Q: What surface of the target does this binder cover?

A: It covers a patch of helices and neighbouring loops on a DUF2087 domain-containing protein from a Chloroflexota bacterium. The binder is a 122-residue nanobody.

Q: Here is the target: MQRPKGNDVRRASFDGPPDLAPYFRNGRLETIPAKGERRLAVLRHIARLFVEGRDYAEAEVNQMLQRVYGDHATLRRYLVDAGLMRRERNTYRRD

And here is the starting nanobody, numbered sequentially along the chain: EVQLVESGGGLVQPGRSLTLSCAASGFNVNLAVMGWYRQAPGKQRELVAAISLFATYYADSVKGRFTISRDNAKNSIYLQMNSLRPEDTALYYCALYRDPDADLWDLANAYWGQGTQVTVSS

Here is the predicted structure of the unmutated complex.
């Protein structure tokens, strides 16, 4: 077996702005930065997982964010608080 | 039901470029770990490149020449193949793993496309 596991970090590289790389490991978000410019930049990068103008049910958003970070509810709240996603009842939309 | 449709293969001269496409249905590519594999006659299927949420992987033999990418709006991935060599000749397959922690060498757990032939010859 030449390649042991998916998301194997030995040859994987972060796919995004280089200054955000320290917050990601193994293709997932490892650390949410403290409130400020860096957090907003990380959240903007994560928001790119969602297609602009598409409606998502809350369950869909949770499934997507669970693949990103263990505490997906906090991440979802941060995306809404930062204005990167808009919530209307159980529906979310990336502007 | 997950379906993958590859396209873009063909016969090209050494040093030329091709772009492979893989359109997925039945599962959102931004929730998947996806990859391009290739199999030359008489050889085992080998991983060429993979893409996950925020990371990419390339086999040493293609690094610097091939680029994997994802278009979430088209639910598709691509393989840009530059500086093609005769040893790149193979049947290229798109694979999709629903499990983000999937072992990319556990081929039985992937969904597969039909394959698209790439032939690099003078």
């Amino acid at each position: 077996m030449q390649r042991p596991k998916g998301n194997d970090v030995r040859r994987a590289s972060f796919d995004g702005p280089p200054d955000l790389a320290p917050y990601f490991r193994n293709g997932r978000l490892e650390t949410i930065p403290a409130k400020g410019e860096r957090r907003l930049a990380v959240l903007r990068h994560i928001a790119r997982l969602f297609v602009e103008g598409r409606d998502y049910a809350e369950a869909e958003v949770n499934q997507m964010l669970q693949r990103v970070y263990g505490d997906h509810a906090t991440l979802r709240r941060y995306l809404v608080d930062a204005g990167l996603m808009r919530r209307e009842r159980n529906t979310y939309r990336r502007d | 039901e997950v379906q993958l449709v590859e396209s873009g293969g063909g016969l090209v001269q050494p040093g030329r470029s091709l772009t492979l496409s893989c359109a997925a249905s039945g599962f959102n590519v931004n929730l998947a770990v996806m990859g391009w594999y290739r199999q030359a006659p008489g050889k085992q299927r080998e991983l060429v490149a993979a893409i996950s949420l925020f990371a990419t992987y390339y086999a040493d033999s293609v690094k610097g020449r091939f680029t994997i990418s994802r278009d979430n709006a088209k639910n598709s991935i691509y393989l840009q193949m530059n500086s093609l060599r005769p040893e790149d000749t193979a049947l290229y397959y798109c694979a999709l793993y629903r499990d983000p922690d999937a072992d990319l060498w556990d081929l039985a757990n992937a969904y597969w496309g039909q394959g698209t032939q790439v032939t690099v010859s003078s």

What kind of evidence is there?

A: The structures are computed models, and all effects on binding are predicted from them, not measured.

Q: The first variant changes binder aspartate 99 to leucine and aspartate 101 to serine, in CDR3. Asp99 grazes target Arg67, and Asp101 forms a salt bridge with target Arg28. Is the interaction likely to be reinforced?

A: No, likely undermined, so the start remains the current lead. No reliable pose emerges. Losing the salt bridge may be responsible, but the two mutations cannot be separated.

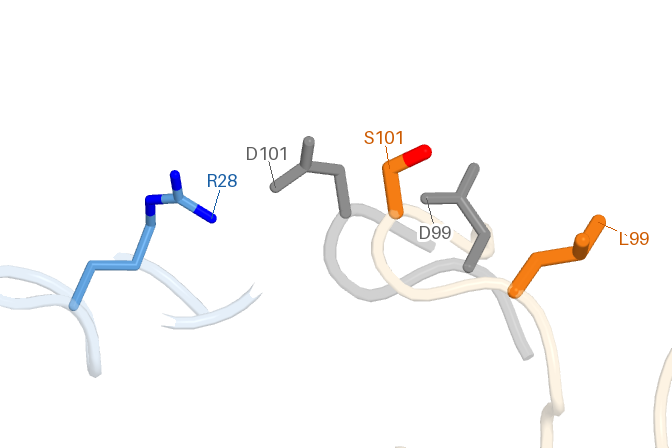
Binder aspartate 99 to leucine and aspartate 101 to serine near target Arg28, with old side chains gray, new ones orange and the target blue. Dashes in these pictures mark polar contacts in a single prediction; only those that persist from model to model count as bonds in the text.

Q: Should I expect binder valine 33 to proline to boost binding? This CDR1 valine has no consistent target contact.

A: Yes, a boost is likely, and this becomes the current lead. Pro33 has no consistent contact either, but binder Phe54 gains a backbone hydrogen bond with target Gly27. Proline may act indirectly by restricting the backbone.

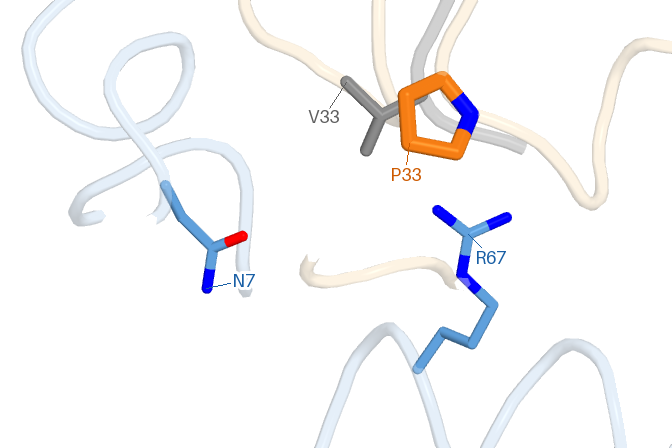
Binder valine 33 to proline, with target Asn7 and Arg67.

Q: Tell me if binder phenylalanine 54 to arginine compromises binding. In CDR2, its ring nestles among target Phe14, Phe24, Gly27, His45, Ile46, Leu49 and Val68, while its backbone bonds to Asp15 and Gly27.

A: Yes, predicted binding is severely compromised, and no dependable pose remains. This largely hydrophobic pocket probably cannot accommodate a buried charge.

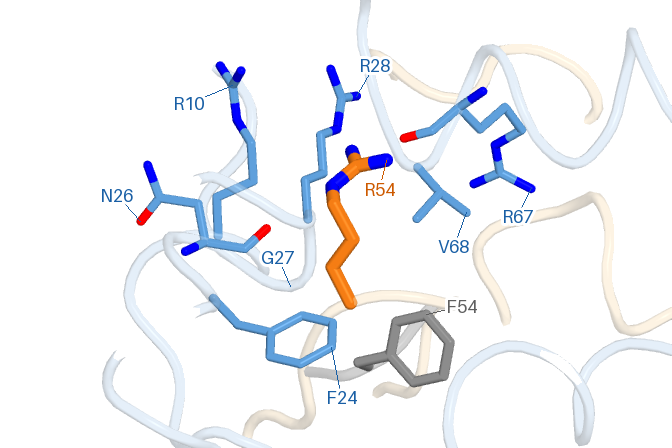
Binder phenylalanine 54 to arginine, overlaid on the earlier pose, with target Phe24, Gly27 and Val68.

Q: Is complex formation favoured or disfavoured by binder phenylalanine 54 to tryptophan with aspartate 101 to threonine? These replace the pocket ring and the partner of target Arg28.

A: Strongly disfavoured, according to the prediction, with the pose unresolved. Tryptophan may be too bulky, and threonine cannot form a salt bridge; either could contribute.

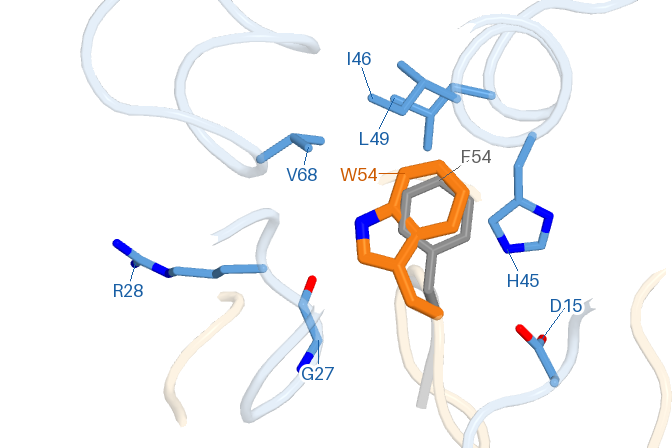
Binder phenylalanine 54 to tryptophan, with target His45, Ile46 and Leu49.

Q: Is the interaction likely to be reinforced by binder alanine 55 to valine? This CDR2 alanine skims target Ala12, Ser13, Asp15 and Gly27.

A: No, likely left as is, so alanine stays. Val55 rests against target Ala12 and Ser13, but binder Phe54 loses its hydrogen bond with target Gly27, perhaps an even trade.

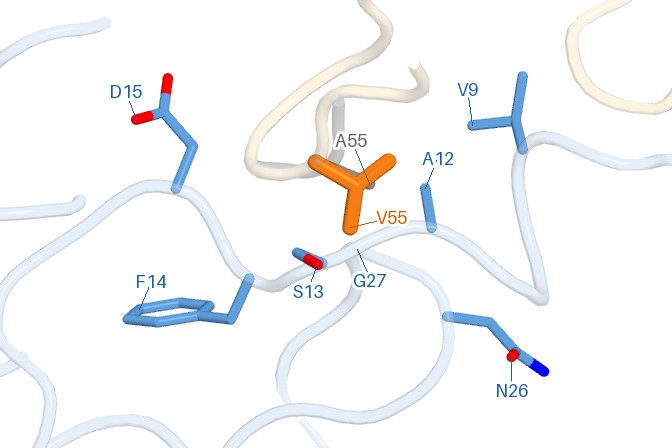
Binder alanine 55 to valine, with target Ala12, Ser13 and Gly27.

Q: Should I expect a boost from binder asparagine 30 to proline with proline 100 to glutamate? Asn30, in CDR1, hydrogen-bonds to the backbone of target Leu49; Pro100, in CDR3, lies against target Arg67.

A: No, expect no real change, and neither is kept. Pro30 meets target Met64 and bonds through its backbone to target Arg67, with which Glu100 forms a salt bridge. Binder Asn72 loses its bond to target Arg48, so gains and losses may cancel.

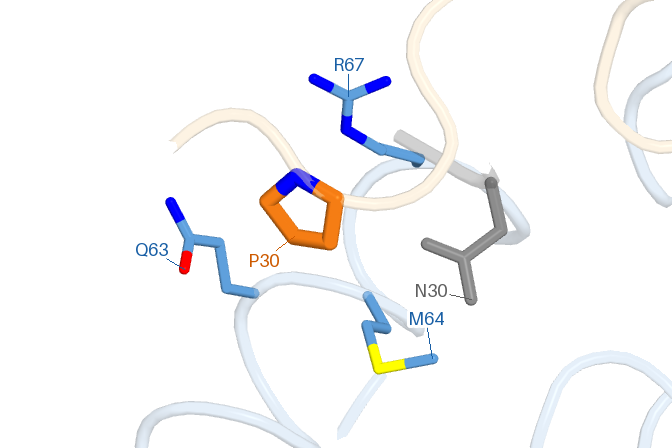
Binder asparagine 30 to proline, the old binder overlaid on the new pose, with target Gln63, Met64 and Arg67.

Q: Tell me if binder leucine 53 to tyrosine with tyrosine 57 to histidine compromises binding. In CDR2, Leu53 contacts target Arg67 and Tyr57 brushes target Ala12.

A: No, predicted binding is intact, though the current lead stands. The pose shifts, with Tyr53 against target Arg28, Arg67 and Val68, and His57 against target Arg11 and Ala12. The extra contacts bring no evident benefit.

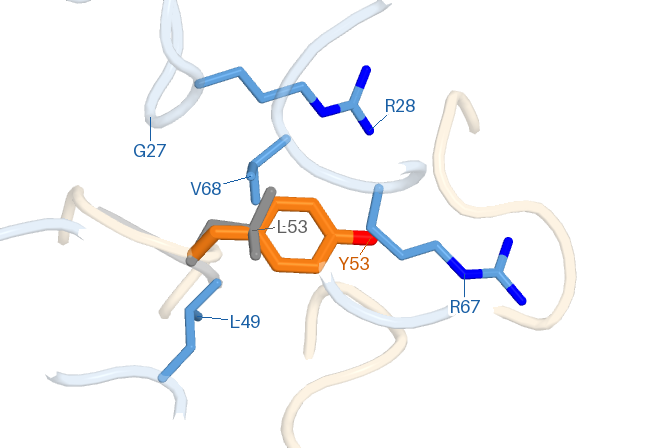
Binder leucine 53 to tyrosine, with target Arg28, Arg67 and Val68.

Q: Is complex formation favoured or disfavoured by binder threonine 56 to methionine with alanine 102 to glutamine? Thr56, in CDR2, bonds backbone to backbone with target Ser13; Ala102, in CDR3, has no regular partner.

A: Favoured in the prediction, and both enter the current lead. Met56 keeps the bond and lies along target Ser13 and Asp15, while binder Tyr57 settles against target Ala12. Gln102 finds no regular partner, so the longer methionine is the likelier cause, though its effect is not isolated.

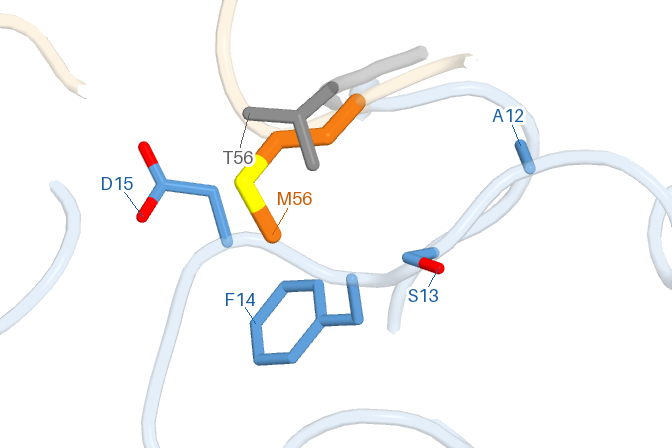
Binder threonine 56 to methionine, with target Ser13 and Asp15.

Q: Is the interaction likely to be reinforced by binder phenylalanine 54 to histidine, in the pocket lined by target Phe14, Phe24 and Ile46?

A: No, likely undermined badly, with no trustworthy pose. Histidine is aromatic but smaller and more polar, which suggests that a ring alone is insufficient.

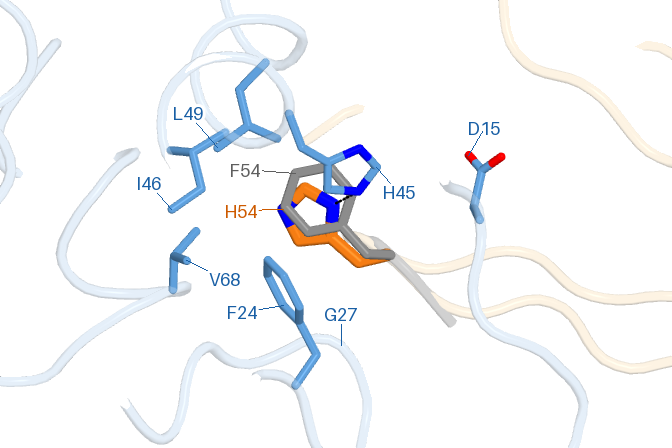
Binder phenylalanine 54 to histidine, with target Phe24, His45 and Ile46.

Q: Should I expect binder methionine 56 to isoleucine to boost binding? Methionine touches target Ser13 and Asp15.

A: No, expect about the same, so methionine stays. Ile56 retains the backbone bond with target Ser13 and the contact with Asp15, so another sizeable hydrophobic residue apparently serves.

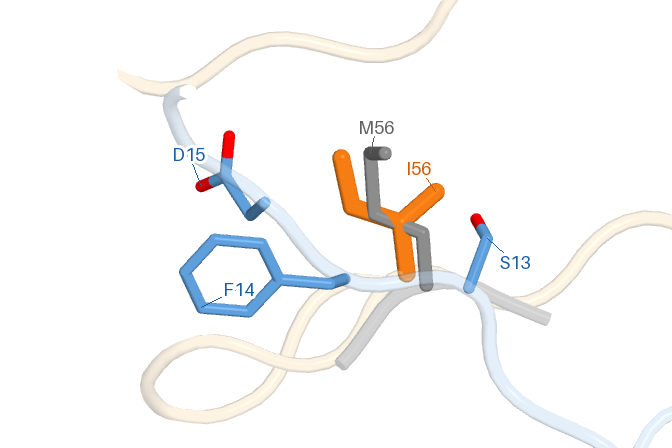
Binder methionine 56 to isoleucine, with target Ser13, Phe14 and Asp15.

Q: Tell me if binder tryptophan 105 to leucine compromises binding. This CDR3 ring leans on target Arg3 and Pro4.

A: No, modelled binding is intact, without a gain to carry forward. Leu105 touches only target Pro4, suggesting that the large ring adds little here.

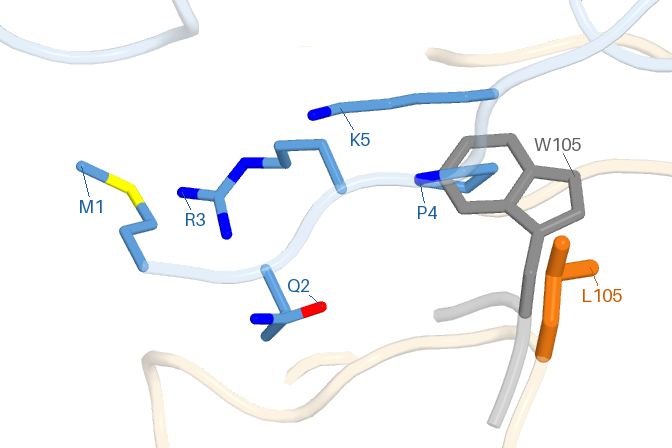
Binder tryptophan 105 to leucine, with target Arg3 and Pro4.

Q: Is complex formation favoured or disfavoured by binder aspartate 103 to tyrosine? This CDR3 aspartate hardly reaches target Arg3.

A: Neither; formation is predicted to be unaffected, and aspartate stays. Tyr103 makes no lasting contact, and added packing by binder Leu53 and Phe54 yields no apparent advantage.

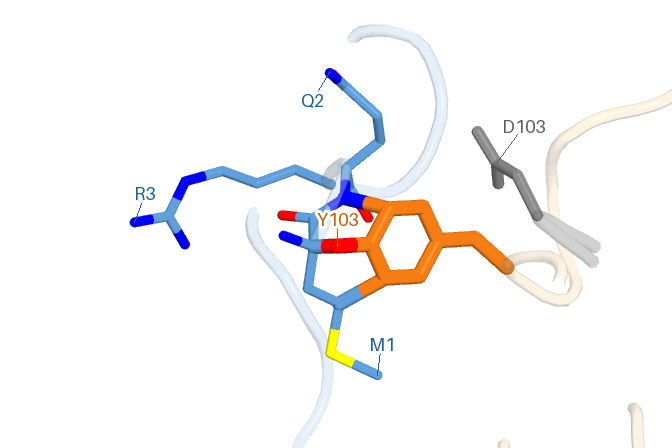
Binder aspartate 103 to tyrosine, with target Met1, Gln2 and Arg3.

Q: Is the interaction likely to be reinforced by binder leucine 31 to isoleucine with methionine 56 to threonine? Leu31, in CDR1, touches target Met64; Met56 covers target Ser13 and Asp15.

A: No, likely undermined. Ile31 keeps target Met64 and adds contacts with Arg67, while Thr56 retains only its backbone bond. Lost packing at binder position 56 would fit the earlier variants, though isoleucine may share the blame.

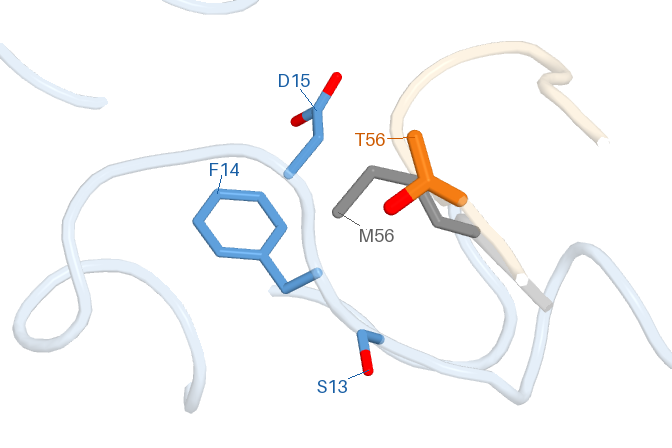
Binder methionine 56 to threonine, with target Ser13, Phe14 and Asp15.

Q: Should I expect a boost from binder aspartate 103 to glutamate, lengthening the side chain that grazes target Arg3?

A: No, expect no change, and the current lead holds. Glu103 has no stable partner, so this position seems peripheral. New hydrogen bonds from binder Asn30 and Ser52 to target Arg67 make no evident difference.

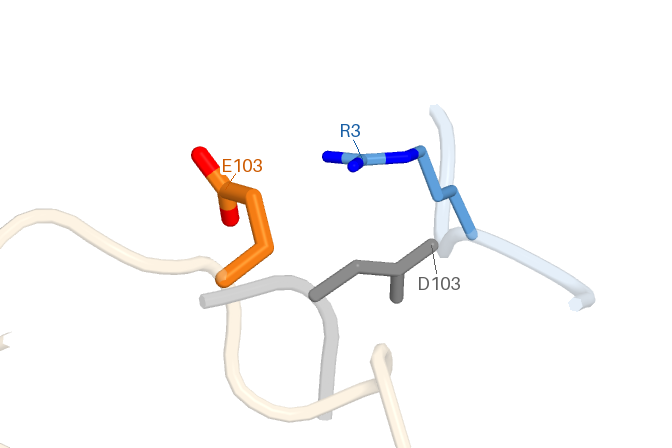
Binder aspartate 103 to glutamate, with target Arg3.

Q: Tell me if binder alanine 55 to serine compromises binding. In the current lead, alanine sits against target Asn26.

A: Yes, predicted binding is compromised. Ser55 only skims the target's loops, and binder Met56 loses its packing against target Ser13. The hydroxyl may give up water without finding a good partner.

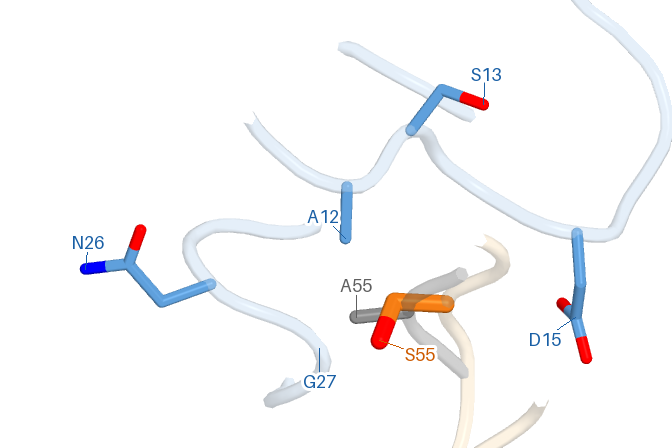
Binder alanine 55 to serine, with target Ser13, Asn26 and Gly27.

Q: Is complex formation favoured or disfavoured by binder alanine 55 to tyrosine, at that same contact with target Asn26?

A: Strongly disfavoured in the model. Tyr55 presses on target Gly27, binder Phe54 loses both its packing and its hydrogen bond there, and binder Met56 stops packing against target Ser13. The large ring probably crowds its neighbours out of place.

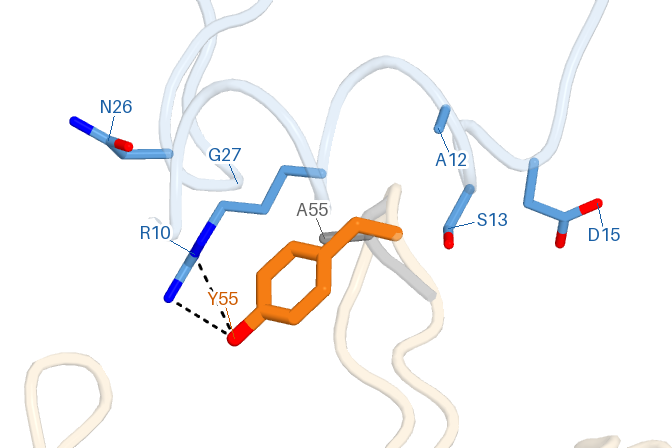
Binder alanine 55 to tyrosine, with target Ser13, Asn26 and Gly27.

Q: Is the interaction likely to be reinforced by binder asparagine 30 to valine? Asparagine hydrogen-bonds to the backbone of target Leu49.

A: Yes, likely reinforced greatly, making this the current lead. Val30 fits against target Leu49 and Met64, and its backbone bonds to target Arg67. Binder Leu31 and Leu53 gain helix contacts, while binder Trp105 releases target Arg3 and Pro4. A nonpolar side chain probably suits this greasy patch better than an amide. The earlier proline, paired with another mutation, reached target Met64 but not Leu49.

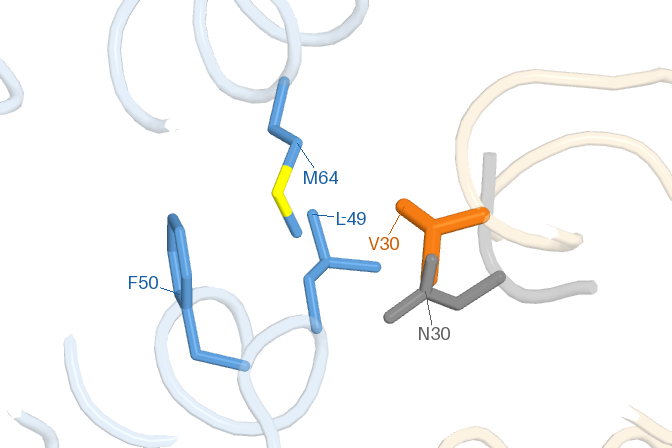
Binder asparagine 30 to valine, with target Leu49, Phe50 and Met64.

Q: Should I expect binder tyrosine 57 to tryptophan to boost binding? Tyrosine rests on target Ala12.

A: No, expect no change, so tyrosine stays. Trp57 contacts target Arg10 instead, apparently an equivalent exchange.

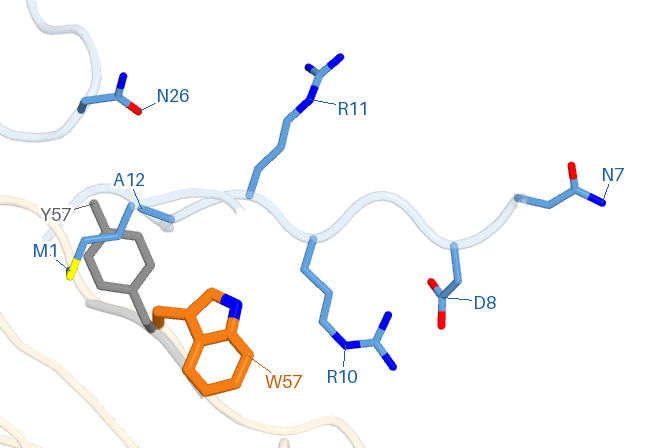
Binder tyrosine 57 to tryptophan, with target Arg10 and Ala12.

Q: Tell me if binder tryptophan 105 to valine compromises binding, now that tryptophan has no persistent contact.

A: No, binding is expected to stay intact, and the current lead is unchanged. Val105 merely brushes target Pro4, Lys5 and Gly6, again suggesting a minor position.

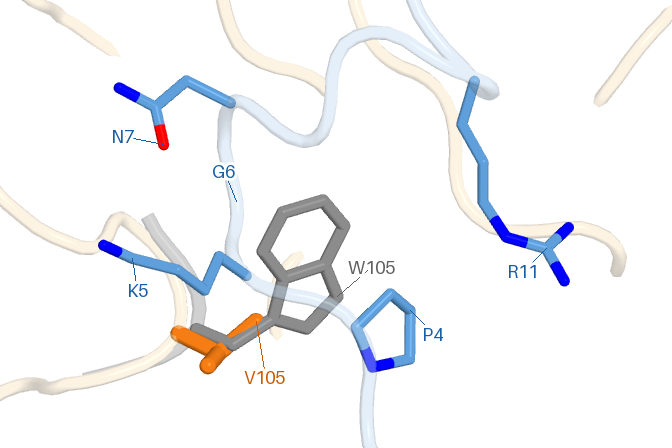
Binder tryptophan 105 to valine, with target Pro4, Lys5 and Gly6.

Q: Which design is best overall?

A: The one carrying asparagine 30 to valine, valine 33 to proline, threonine 56 to methionine and alanine 102 to glutamine. It is predicted to bind far better than the start, with a confidently modelled interface.

Its sequence is: EVQLVESGGGLVQPGRSLTLSCAASGFNVVLAPMGWYRQAPGKQRELVAAISLFAMYYADSVKGRFTISRDNAKNSIYLQMNSLRPEDTALYYCALYRDPDQDLWDLANAYWGQGTQVTVSS

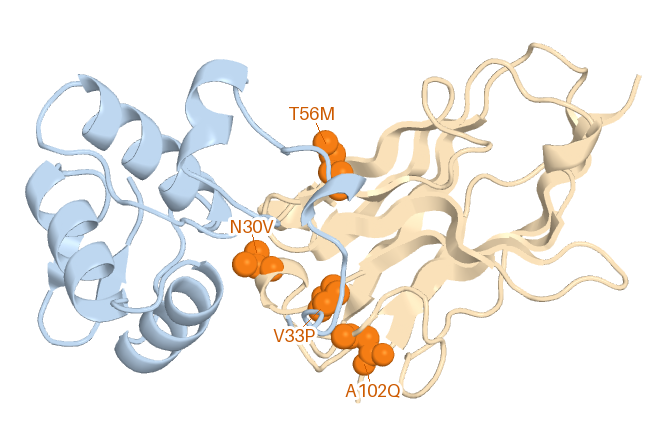
The whole final complex, target pale blue and binder pale orange, with side chains that differ from the start as orange spheres.

Q: What does this target want from a binder?

A: The predictions favour phenylalanine at binder position 54, filling the hydrophobic pocket while its backbone bonds to target Asp15 and Gly27. Beside it, they favour a small nonpolar residue at 55 and methionine or isoleucine at 56. In CDR1, they favour Val30 against target Leu49 and Met64, with Pro33 probably helping indirectly. Binder Leu31, Leu53 and Pro100 gather around target Arg67. The salt bridge from binder Asp101 to target Arg28 seems worth keeping, although no variant removes it alone.

Binder positions 57, 103 and 105 appear tolerant but offer no predicted gain. The choices to avoid are charged, polar and probably larger side chains at 54, and polar or bulky ones at 55.